# A minibinder on the surface of an aminoglycoside phosphotransferase

The surface this binder covered, on an aminoglycoside phosphotransferase from Exiguobacterium, combined helices bearing aromatic and aliphatic side chains with loops and strands carrying charged groups. The binder had 71 residues, arranged as an N-terminal loop, two helices and a short tail.

Target sequence: MSEEQRLTGGNVSAVYQKGNYVYRTQNENSPNVHRLLRHLEAKHLSGVPRFVGIDEQNREILTFLPGETADYPLKAYMWRDDVLEDVARLMRKYHDATVDFETGNWEPLLNTPTPYEVICHNDFAVYNTIFKDQRLSGVIDFDFAAPGPRAWDIVYALYTFVPLSSRRQAPDGSVIDYVSEQDDARFAERVSRFLDAYGYEGPRSELLPMLLLRVEALYLLIDQKAADGDVAFIKMKEEGHDAHYRAEYRFIAEHGDKWFIDQSSIK

Starting binder: SFFSAGFSYWMIQMMIAEAQQAIKELIEILKEHPDELTPEERKRIEDELEEYKELLEELLEMREEYKARRR

Here is the predicted structure of the unmutated complex.
């Protein structure tokens, strides 16, 4: 009987932490993610898990990133502009570390546009960040990592961190609706801060179509997987997850041209 | 599935927050304005409240699945 089995009464959970390590069940993407994490370790990128090995139960062993998780409702400090900028800087360092990664047969996720410049995290969102002393210290959960353009990761981070959503939850738990007179300029400012901190070099107006494609990919995946008979996605469709993303698509199409402009044009 | 929990977590959390707000508002209507509702309106609101409670339970289960995987 393993020490884990003794401590848990013989049960093996999907995720188990012991000391500085996390033990997780593998998935189809895990072999490629392990190659990626080894590559990031060789590049000396801080703030990401390390892949240690595989245990006797065929679980992946990762290093544990200590700190506070970003669970909802988010604490007020997690919404600060300097935190947003630190996220952008970490994302840039991560992307740059992957430009020379040999992708092999690693396929992009469904509907990922070209060019495949980097390995996208594909879930680089506020709920996957770790904080220490009210400062960003890392990003976790590379389960969805796959080749894609820098902008693909950028727009999903903007969607969750700014956030470029029709609603957001305040630290007190209340739901706040987007209001153009109050939020147009503030969203544009947060987008600009993120893109400046990332060092984004492309035309910023091209990011609105990219964000629309990114949100569309979410609800199209739900539709496709449900049509294929995947029980979890059928449940998501019955609950209206796809309909909510379709509503977000319309919201972004209506308001987004105000967010993605040159900083000089704002003045 | 490869995308189920992690892919939808943002939406799961927003739907949780919206369901909690809707439940709170519907309870307030039933509690503070009972004389302003026809029996048909009361039934509709009670049915809607039950639907949100069922949805919230399902969303909370999905969130726990994601959180169990994430860390």
């Amino acid at each position: 009987m393993s020490e884990e089995q003794r401590l848990t009464g013989g049960n093996v959970s999907a995720v188990y932490q012991k000391g500085n390590y996390v033990y997780r069940t593998q998935n189809e993407n895990s072999p490629n993610v392990h190659r990626l994490l080894r590559h990031l370790e060789a590049k000396h990128l801080s703030g990401v898990p390390r892949f240690v090995g595989i245990d006797e139960q065929n679980r992946e062993i990762l290093t544990f990133l200590p700190g506070e998780t970003a669970d909802y409702p988010l604490k007020a400090y997690m919404w600060r502009d300097d935190v947003l900028e630190d996220v952008a800087r970490l994302m840039r360092k991560y992307h740059d570390a992957t430009v020379d990664f040999e992708t092999g047969n690693w396929e992009p996720l469904l509907n990922t546009p070209t060019p495949y410049e980097v390995i996208c995290h594909n879930d680089f969102a506020v709920y996957n960040t770790i904080f220490k002393d009210q400062r960003l210290s890392g990003v976790i959960d590379f389960d969805f990592a796959a080749p894609g353009p820098r902008a693909w990761d950028i727009v999903y981070a903007l969607y969750t961190f700014v956030p470029l959503s029709s609603r957001r939850q305040a630290p007190d738990g209340s739901v706040i609706d987007y209001v153009s007179e109050q939020d147009d300029a503030r969203f544009a400012e947060r987008v600009s801060r993120f893109l400046d901190a990332y060092g984004y070099e492309g035309p910023r107006s091209e990011l609105l179509p990219m964000l629309l494609l990114r949100v569309e990919a979410l609800y199209l995946l739900i539709d496709q997987k449900a049509a294929d008979g995947d029980v979890a996605f059928i449940k998501m469709k019955e609950e209206g997850h796809d309909a909510h993303y379709r509503a977000e698509y319309r919201f972004i199409a209506e308001h987004g041209d105000k967010w993605f402009i040159d900083q000089s044009s704002i003045k | 599935s490869f995308f189920s929990a992690g892919f939808s977590y943002w939406m799961i959390q927003m739907m949780i927050a919206e369901a909690q707000q809707a439940i709170k508002e519907l309870i307030e209507i039933l509690k503070e304005h009972p004389d302003e509702l026809t029996p048909e309106e009361r039934k509709r609101i009670e049915d809607e409240l039950e639907e949100y409670k069922e949805l919230l339970e399902e969303l909370l289960e999905m969130r726990e699945e994601y959180k169990a995987r994430r860390r």

All structures and effects on binding described here were a prediction model's estimates, presumably sensible but never measured. Each mutant was made from, and compared with, the best design so far, called the template. Edits always refer to the binder.

## The N-terminal loop and the helices

The first mutant, Ser1Phe with Leu55Asn and Tyr66Ser, came out behind in the prediction. Phe1 found the target's Glu28, Asn29 and Phe144, but the binder's second helix lost contacts. Asn55 gave up the target's Glu239, and the short Ser66 lost tyrosine's hydrogen bonds to target Asp123 and Asn128 and its packing against Tyr127. Those losses may have outweighed the gain.

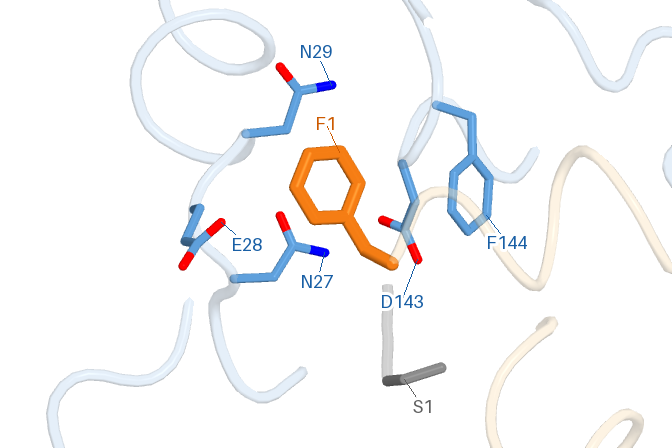
Ser1Phe near target Glu28, Asn29 and Phe144, with the old binder laid onto the new pose (old side chain gray, new orange, target residues blue). The close-ups each come from a single predicted structure, whose polar contacts are dashed; the text counts only contacts that most of the models share.

Glu18Asp, Leu55Val and Lys67Asp were together computed to be unfavorable. In the first helix, the shorter Asp18 kept a salt bridge to the target's Arg167 but lost the hydrogen bond to its His244. In the second, Val55 no longer reached target Glu239, and Asp67 lost a faint contact with target Asp71. No single edit could be blamed.

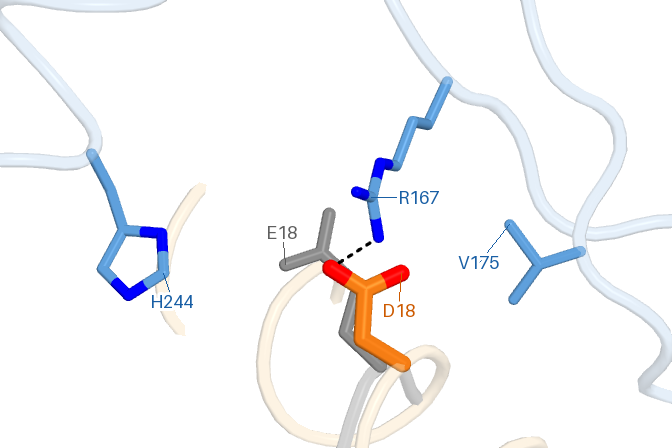
Glu18Asp with target Arg167, Val175 and His244.

Ser4Pro, Gly6Ser and Phe7Leu, all in the N-terminal loop, came out ahead in the prediction and were carried into a new template. Phe7 had rested on the target's Leu218 and Leu221, whereas Leu7 lay against its Phe144, Leu221 and Phe233. Pro4 and Ser6 only grazed the target. Leucine may have fitted this hydrophobic patch better, or adding proline and removing glycine may have stiffened the loop.

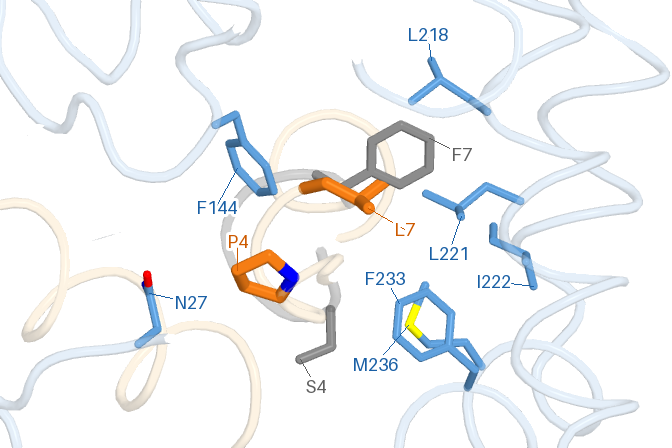
Phe7Leu and Ser4Pro with target Phe144, Leu218, Leu221 and Phe233.

## The face of the first helix

Trp10Gly was computed to be strongly unfavorable. The tryptophan had packed against the target's Tyr72, Tyr127, Tyr159, Thr160 and Pro163 and hydrogen-bonded to Tyr159. Glycine merely brushed the first two tyrosines. As this edit stood alone, the loss could be assigned to position 10: removing the broad indole probably left a cavity, and glycine also tends to destabilize helices.

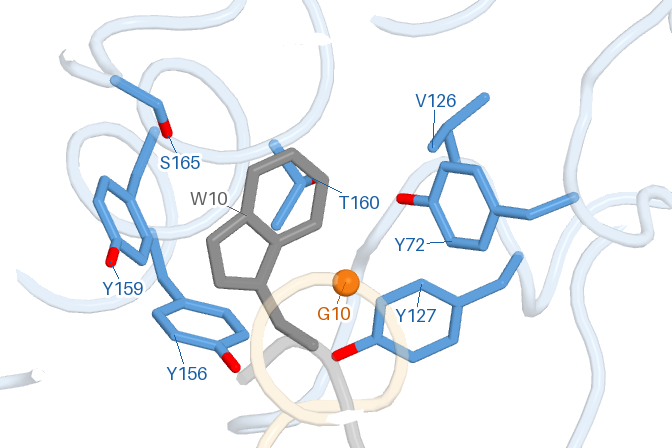
Trp10Gly among target Tyr72, Tyr127, Tyr159 and Thr160.

Pairing Trp10Gly with Gln20Ile put the mutant far behind in the prediction. The binder could not be placed reliably, so its new contacts were unknown. Gln20 had made no lasting contact, and the missing tryptophan seemed sufficient explanation.

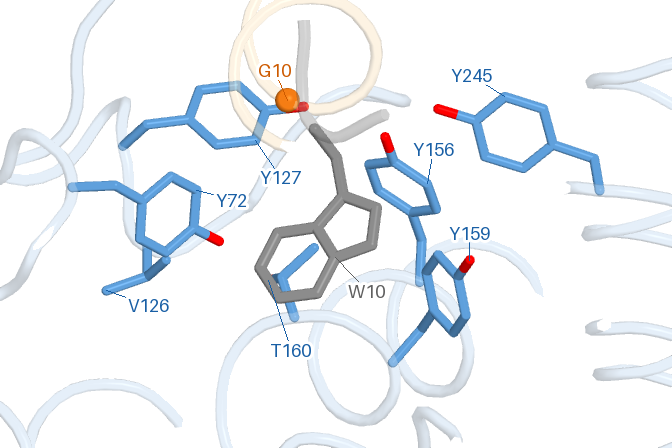
Trp10Gly with target Tyr72, Tyr127, Tyr159 and Tyr245.

Met11Phe with Glu18Asp was computed to be unfavorable. Met11 had lain against the target's His244 and Tyr245, while the rigid phenyl ring met its Gly240, His241 and His244. Asp18 kept the salt bridge to target Arg167 but lost its packing there, and the binder's Leu7 left target Leu221 and Phe233. The ring may have disturbed its neighbors, although Asp18 had also appeared in an earlier losing mutant.

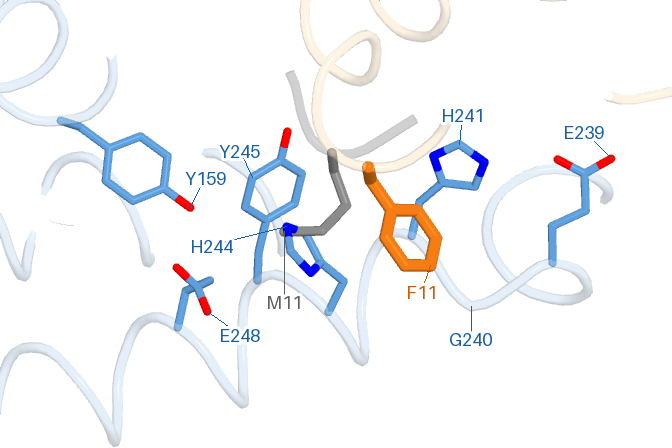
Met11Phe beside target Gly240, His241, His244 and Tyr245.

Ala17Ile, Lys24Arg and Ile29Leu left the prediction about level, and the template stayed. Like alanine, Ile17 touched the target's Gln169, while positions 24 and 29 had no stable partner before or after. The binder shifted, gaining contacts at its N-terminus and losing others, perhaps an even trade.

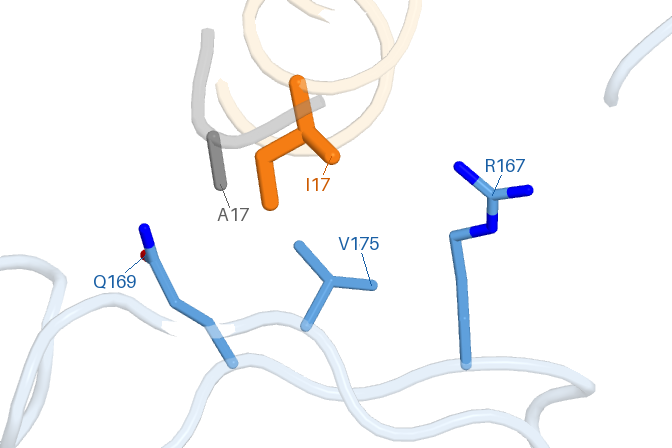
Ala17Ile with target Arg167, Gln169 and Val175.

## The chain ends and the second helix

Ala17Ile with Arg71Tyr was computed to be favorable, and this mutant became the template. Ile17 reached the target's Val175 as well as Gln169. At the binder's C-terminus, Arg71 had lain on target Phe64, Thr69 and Ile130. Tyr71 settled among the target's Val22, Arg24, Pro49, Leu62, Phe64 and Ile140, keeping a hydrogen bond to the Leu65 backbone and adding one to that of Thr63. Its own backbone paired with that of target Asp141.

Such a pocket, largely hydrophobic but offering backbone partners, plausibly suited a ring tipped with a hydroxyl. Since Ala17Ile had brought no gain in the previous combination, Tyr71 was the likelier cause, though it was not isolated and the whole pose shifted.

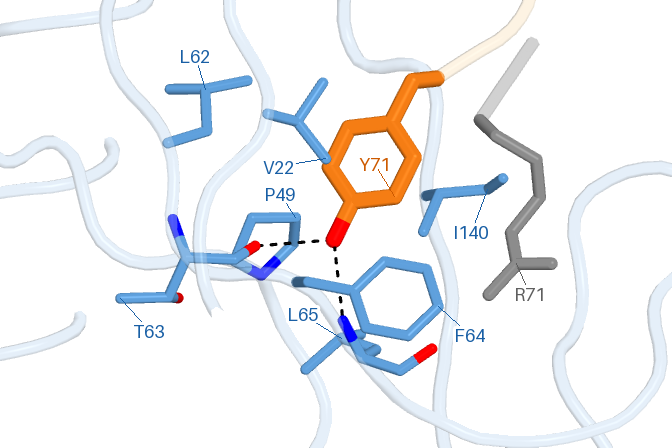
Arg71Tyr among target Val22, Pro49, Leu62, Thr63, Phe64 and Ile140.

Phe3Val came out ahead in the prediction and joined the template. In the N-terminal loop, phenylalanine had only skimmed the target's Leu110, whereas valine packed against its Gln224. A compact side chain apparently fitted where a large ring had found little to cover.

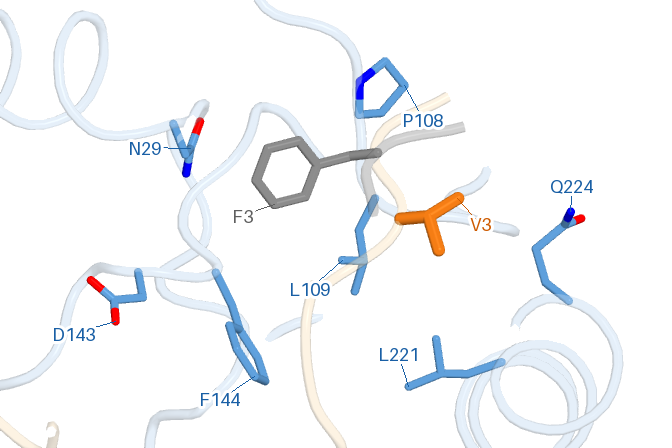
Phe3Val with target Leu109, Phe144, Leu221 and Gln224.

Next door, Phe2Gly was computed to be roughly neutral and was not kept. The ring's packing against the target's Asn29, Leu109 and Phe144 vanished, but backbone hydrogen bonds to its Pro108 and Leu110 survived. This suggested that the main chain did the useful work here.

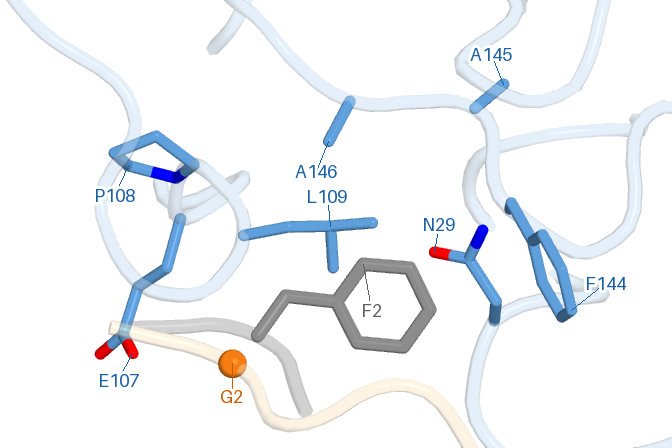
Phe2Gly beside target Asn29, Pro108, Leu109 and Phe144.

Glu61Ala made little difference to the prediction, leaving the template unchanged. Neither residue at this second-helix position held a contact with the target.

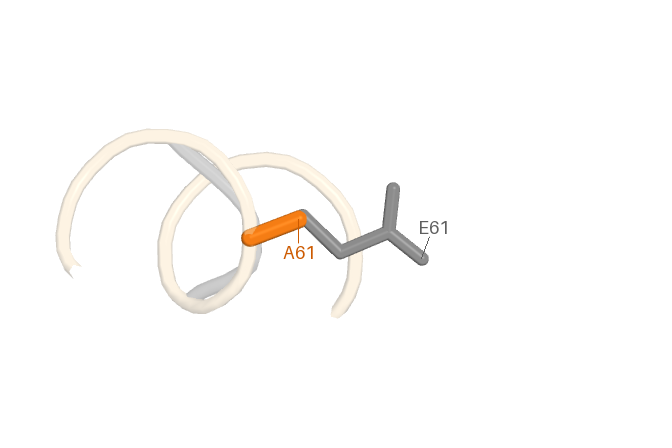
Glu61Ala, with no target residue near enough to draw.

The mutant carrying Tyr52Arg, Arg69Lys and Tyr71Phe came out behind in the prediction. Arg52 stayed on the target's His241 and added a hydrogen bond to it. Arg69 had hydrogen-bonded to target Thr25 and formed a salt bridge with Asp143, but Lys69 merely leaned on target Val15. Phe71, lacking the hydroxyl, lost the bonds to the target's Thr63 and Leu65 backbone and touched less of the pocket. Either conservative-looking swap near the tail could have been costly.

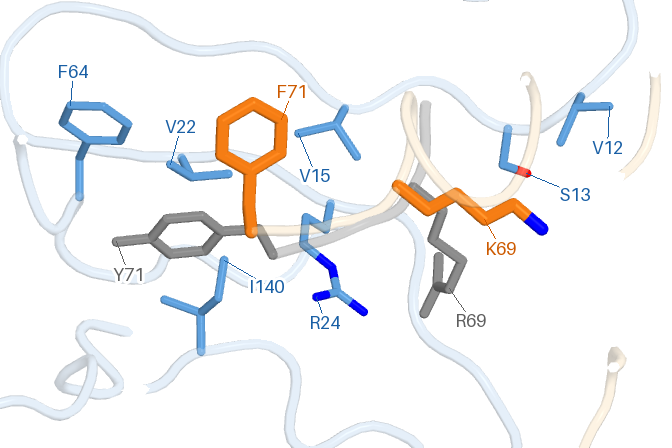
Tyr71Phe and Arg69Lys with target Val15, Val22, Arg24 and Phe64.

## Along the first helix

Trp10Gly combined with Met15Phe was computed to be highly unfavorable. Gly10 lost tryptophan's packing against the target's Tyr159, Thr160, Pro163 and Ser165 and scarcely reached its Tyr127. Phe15 kept target Tyr245 and exchanged Met236 for His241. The large penalty matched the other glycine mutants, so little could be learned about position 15.

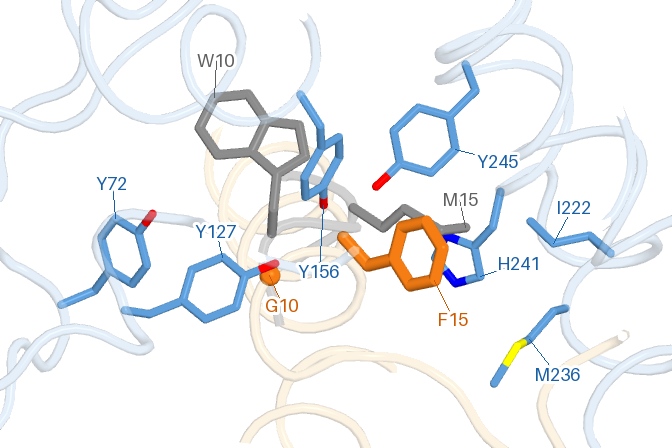
Trp10Gly and Met15Phe with target Tyr127, Met236, His241 and Tyr245.

With Ala22Glu, the prediction stayed about even and the template was retained. Neither side chain engaged the target, so the added charge presumably faced solvent.

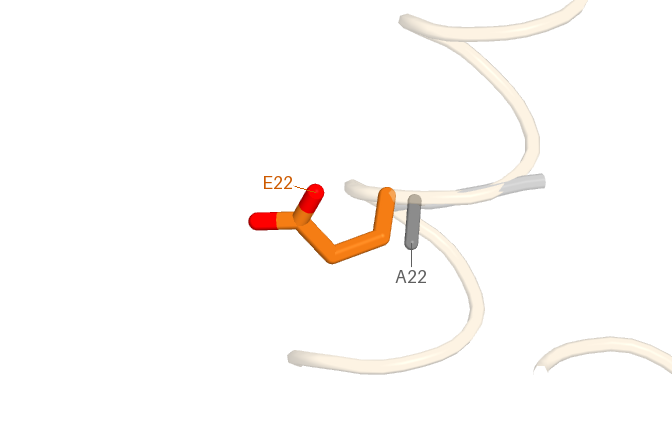
Ala22Glu, with no target residue within drawing distance.

Gln13Arg came out behind in the prediction. Both residues packed against the target's Tyr72 and hydrogen-bonded to its Gln169, so the local contacts did not explain the result. The binder's Ile17 did lose its contact with that glutamine, possibly through crowding by the longer arginine.

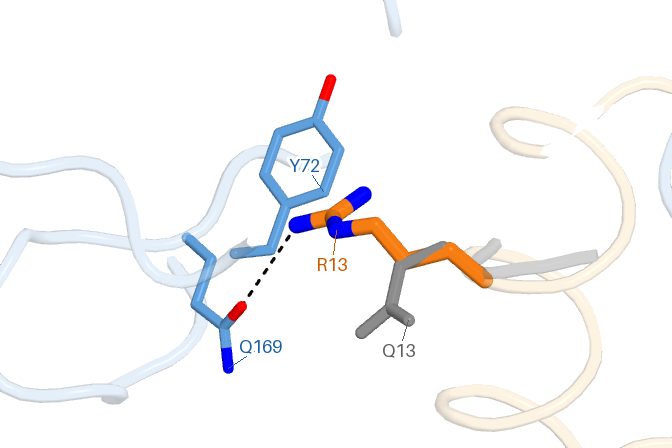
Gln13Arg with target Tyr72 and Gln169.

Gln21Asp was computed to be about neutral and was not carried forward. Aspartate turned a glancing contact with the target's Arg167 into a salt bridge, while some packing was lost elsewhere. Surface ion pairs often yield little, because water already solvates both charges well.

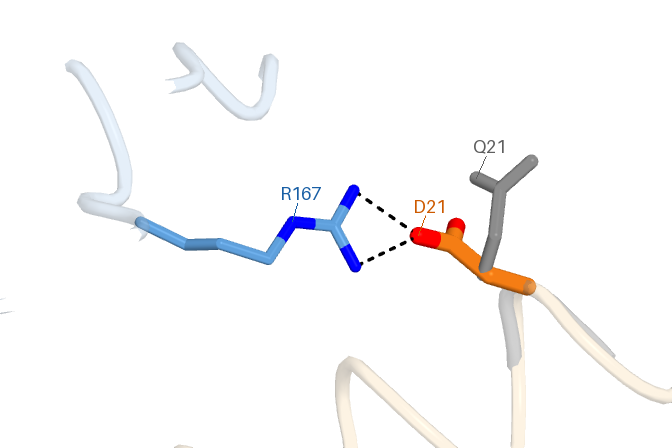
Gln21Asp beside target Arg167.

Together, Met14Asp and Lys24Arg came out behind in the prediction. Met14 had hardly touched the target's Arg167, His244 and Tyr245, whereas Asp14 made a salt bridge to the arginine and hydrogen bonds to the others. Position 24 still had no partner. The new bonds may not have repaid the cost of partly burying a carboxylate, and aspartate is also a poorer helix former than methionine.

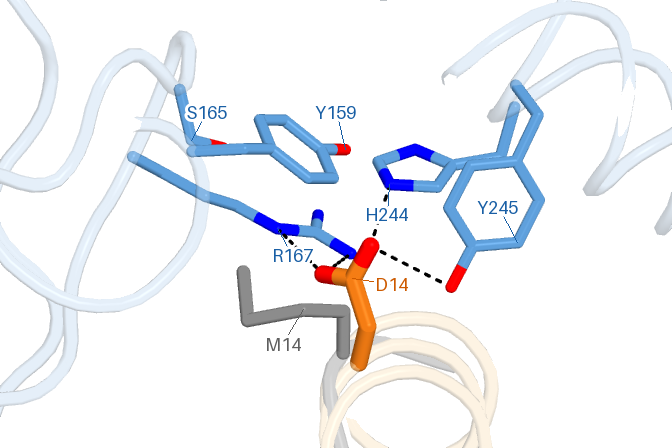
Met14Asp among target Arg167, His244 and Tyr245.

## The tip of the second helix

Arg69Trp was computed to be strongly unfavorable. Tryptophan rested on the target's Ala14 and Thr25, but arginine's hydrogen bonds to that threonine and its salt bridge with target Asp143 were gone. Lysine had lost the same bonds, suggesting that the site suited the reach and spread of donors in a guanidinium group, despite the like charge of target Arg24 nearby.

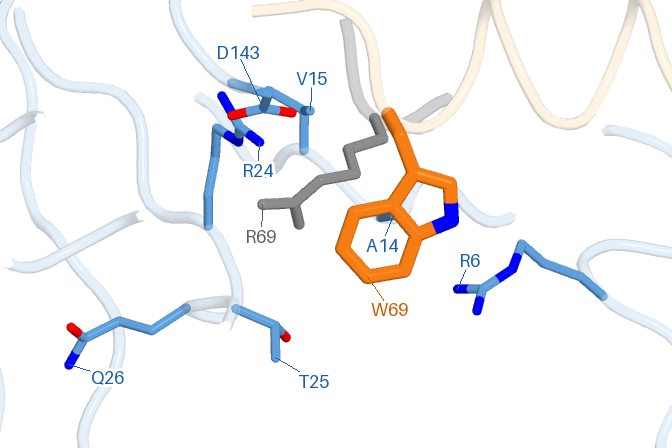
Arg69Trp with target Ala14, Arg24, Thr25 and Asp143.

## The whole interface

The best design was the template carrying Phe3Val, Ser4Pro, Gly6Ser, Phe7Leu, Ala17Ile and Arg71Tyr. It came out far ahead of the starting binder in the prediction, with a confidently modelled interface.

Final binder: SFVPASLSYWMIQMMIIEAQQAIKELIEILKEHPDELTPEERKRIEDELEEYKELLEELLEMREEYKARRY

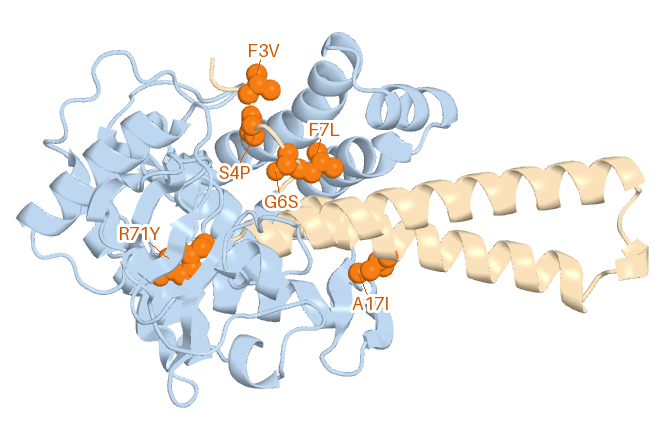
The final complex, with the target pale blue, the binder pale orange and side chains that differ from the start as orange spheres.

The predictions favored a binder anchored at well-separated sites. The clearest were Trp10, a large aromatic against the target's Tyr127, Tyr159 and Pro163, and Arg69, a charged hydrogen-bond donor facing the target's Thr25 and Asp143. Combined edits also pointed to Tyr71, with its ring in a hydrophobic pocket and its hydroxyl on the target's backbone. In the N-terminal loop, the predictions favored modest nonpolar side chains: Val3 and, less certainly, Pro4 and Leu7.

They disfavored glycine at position 10, tryptophan at 69 and arginine at 13. Mutants with several edits also cautioned against shortening Glu18, Leu55 or Tyr66, enlarging Met11, or placing aspartate at 14. Positions 2, 21, 22 and 61 tolerated the edits tried, and a new salt bridge did not by itself improve predicted binding.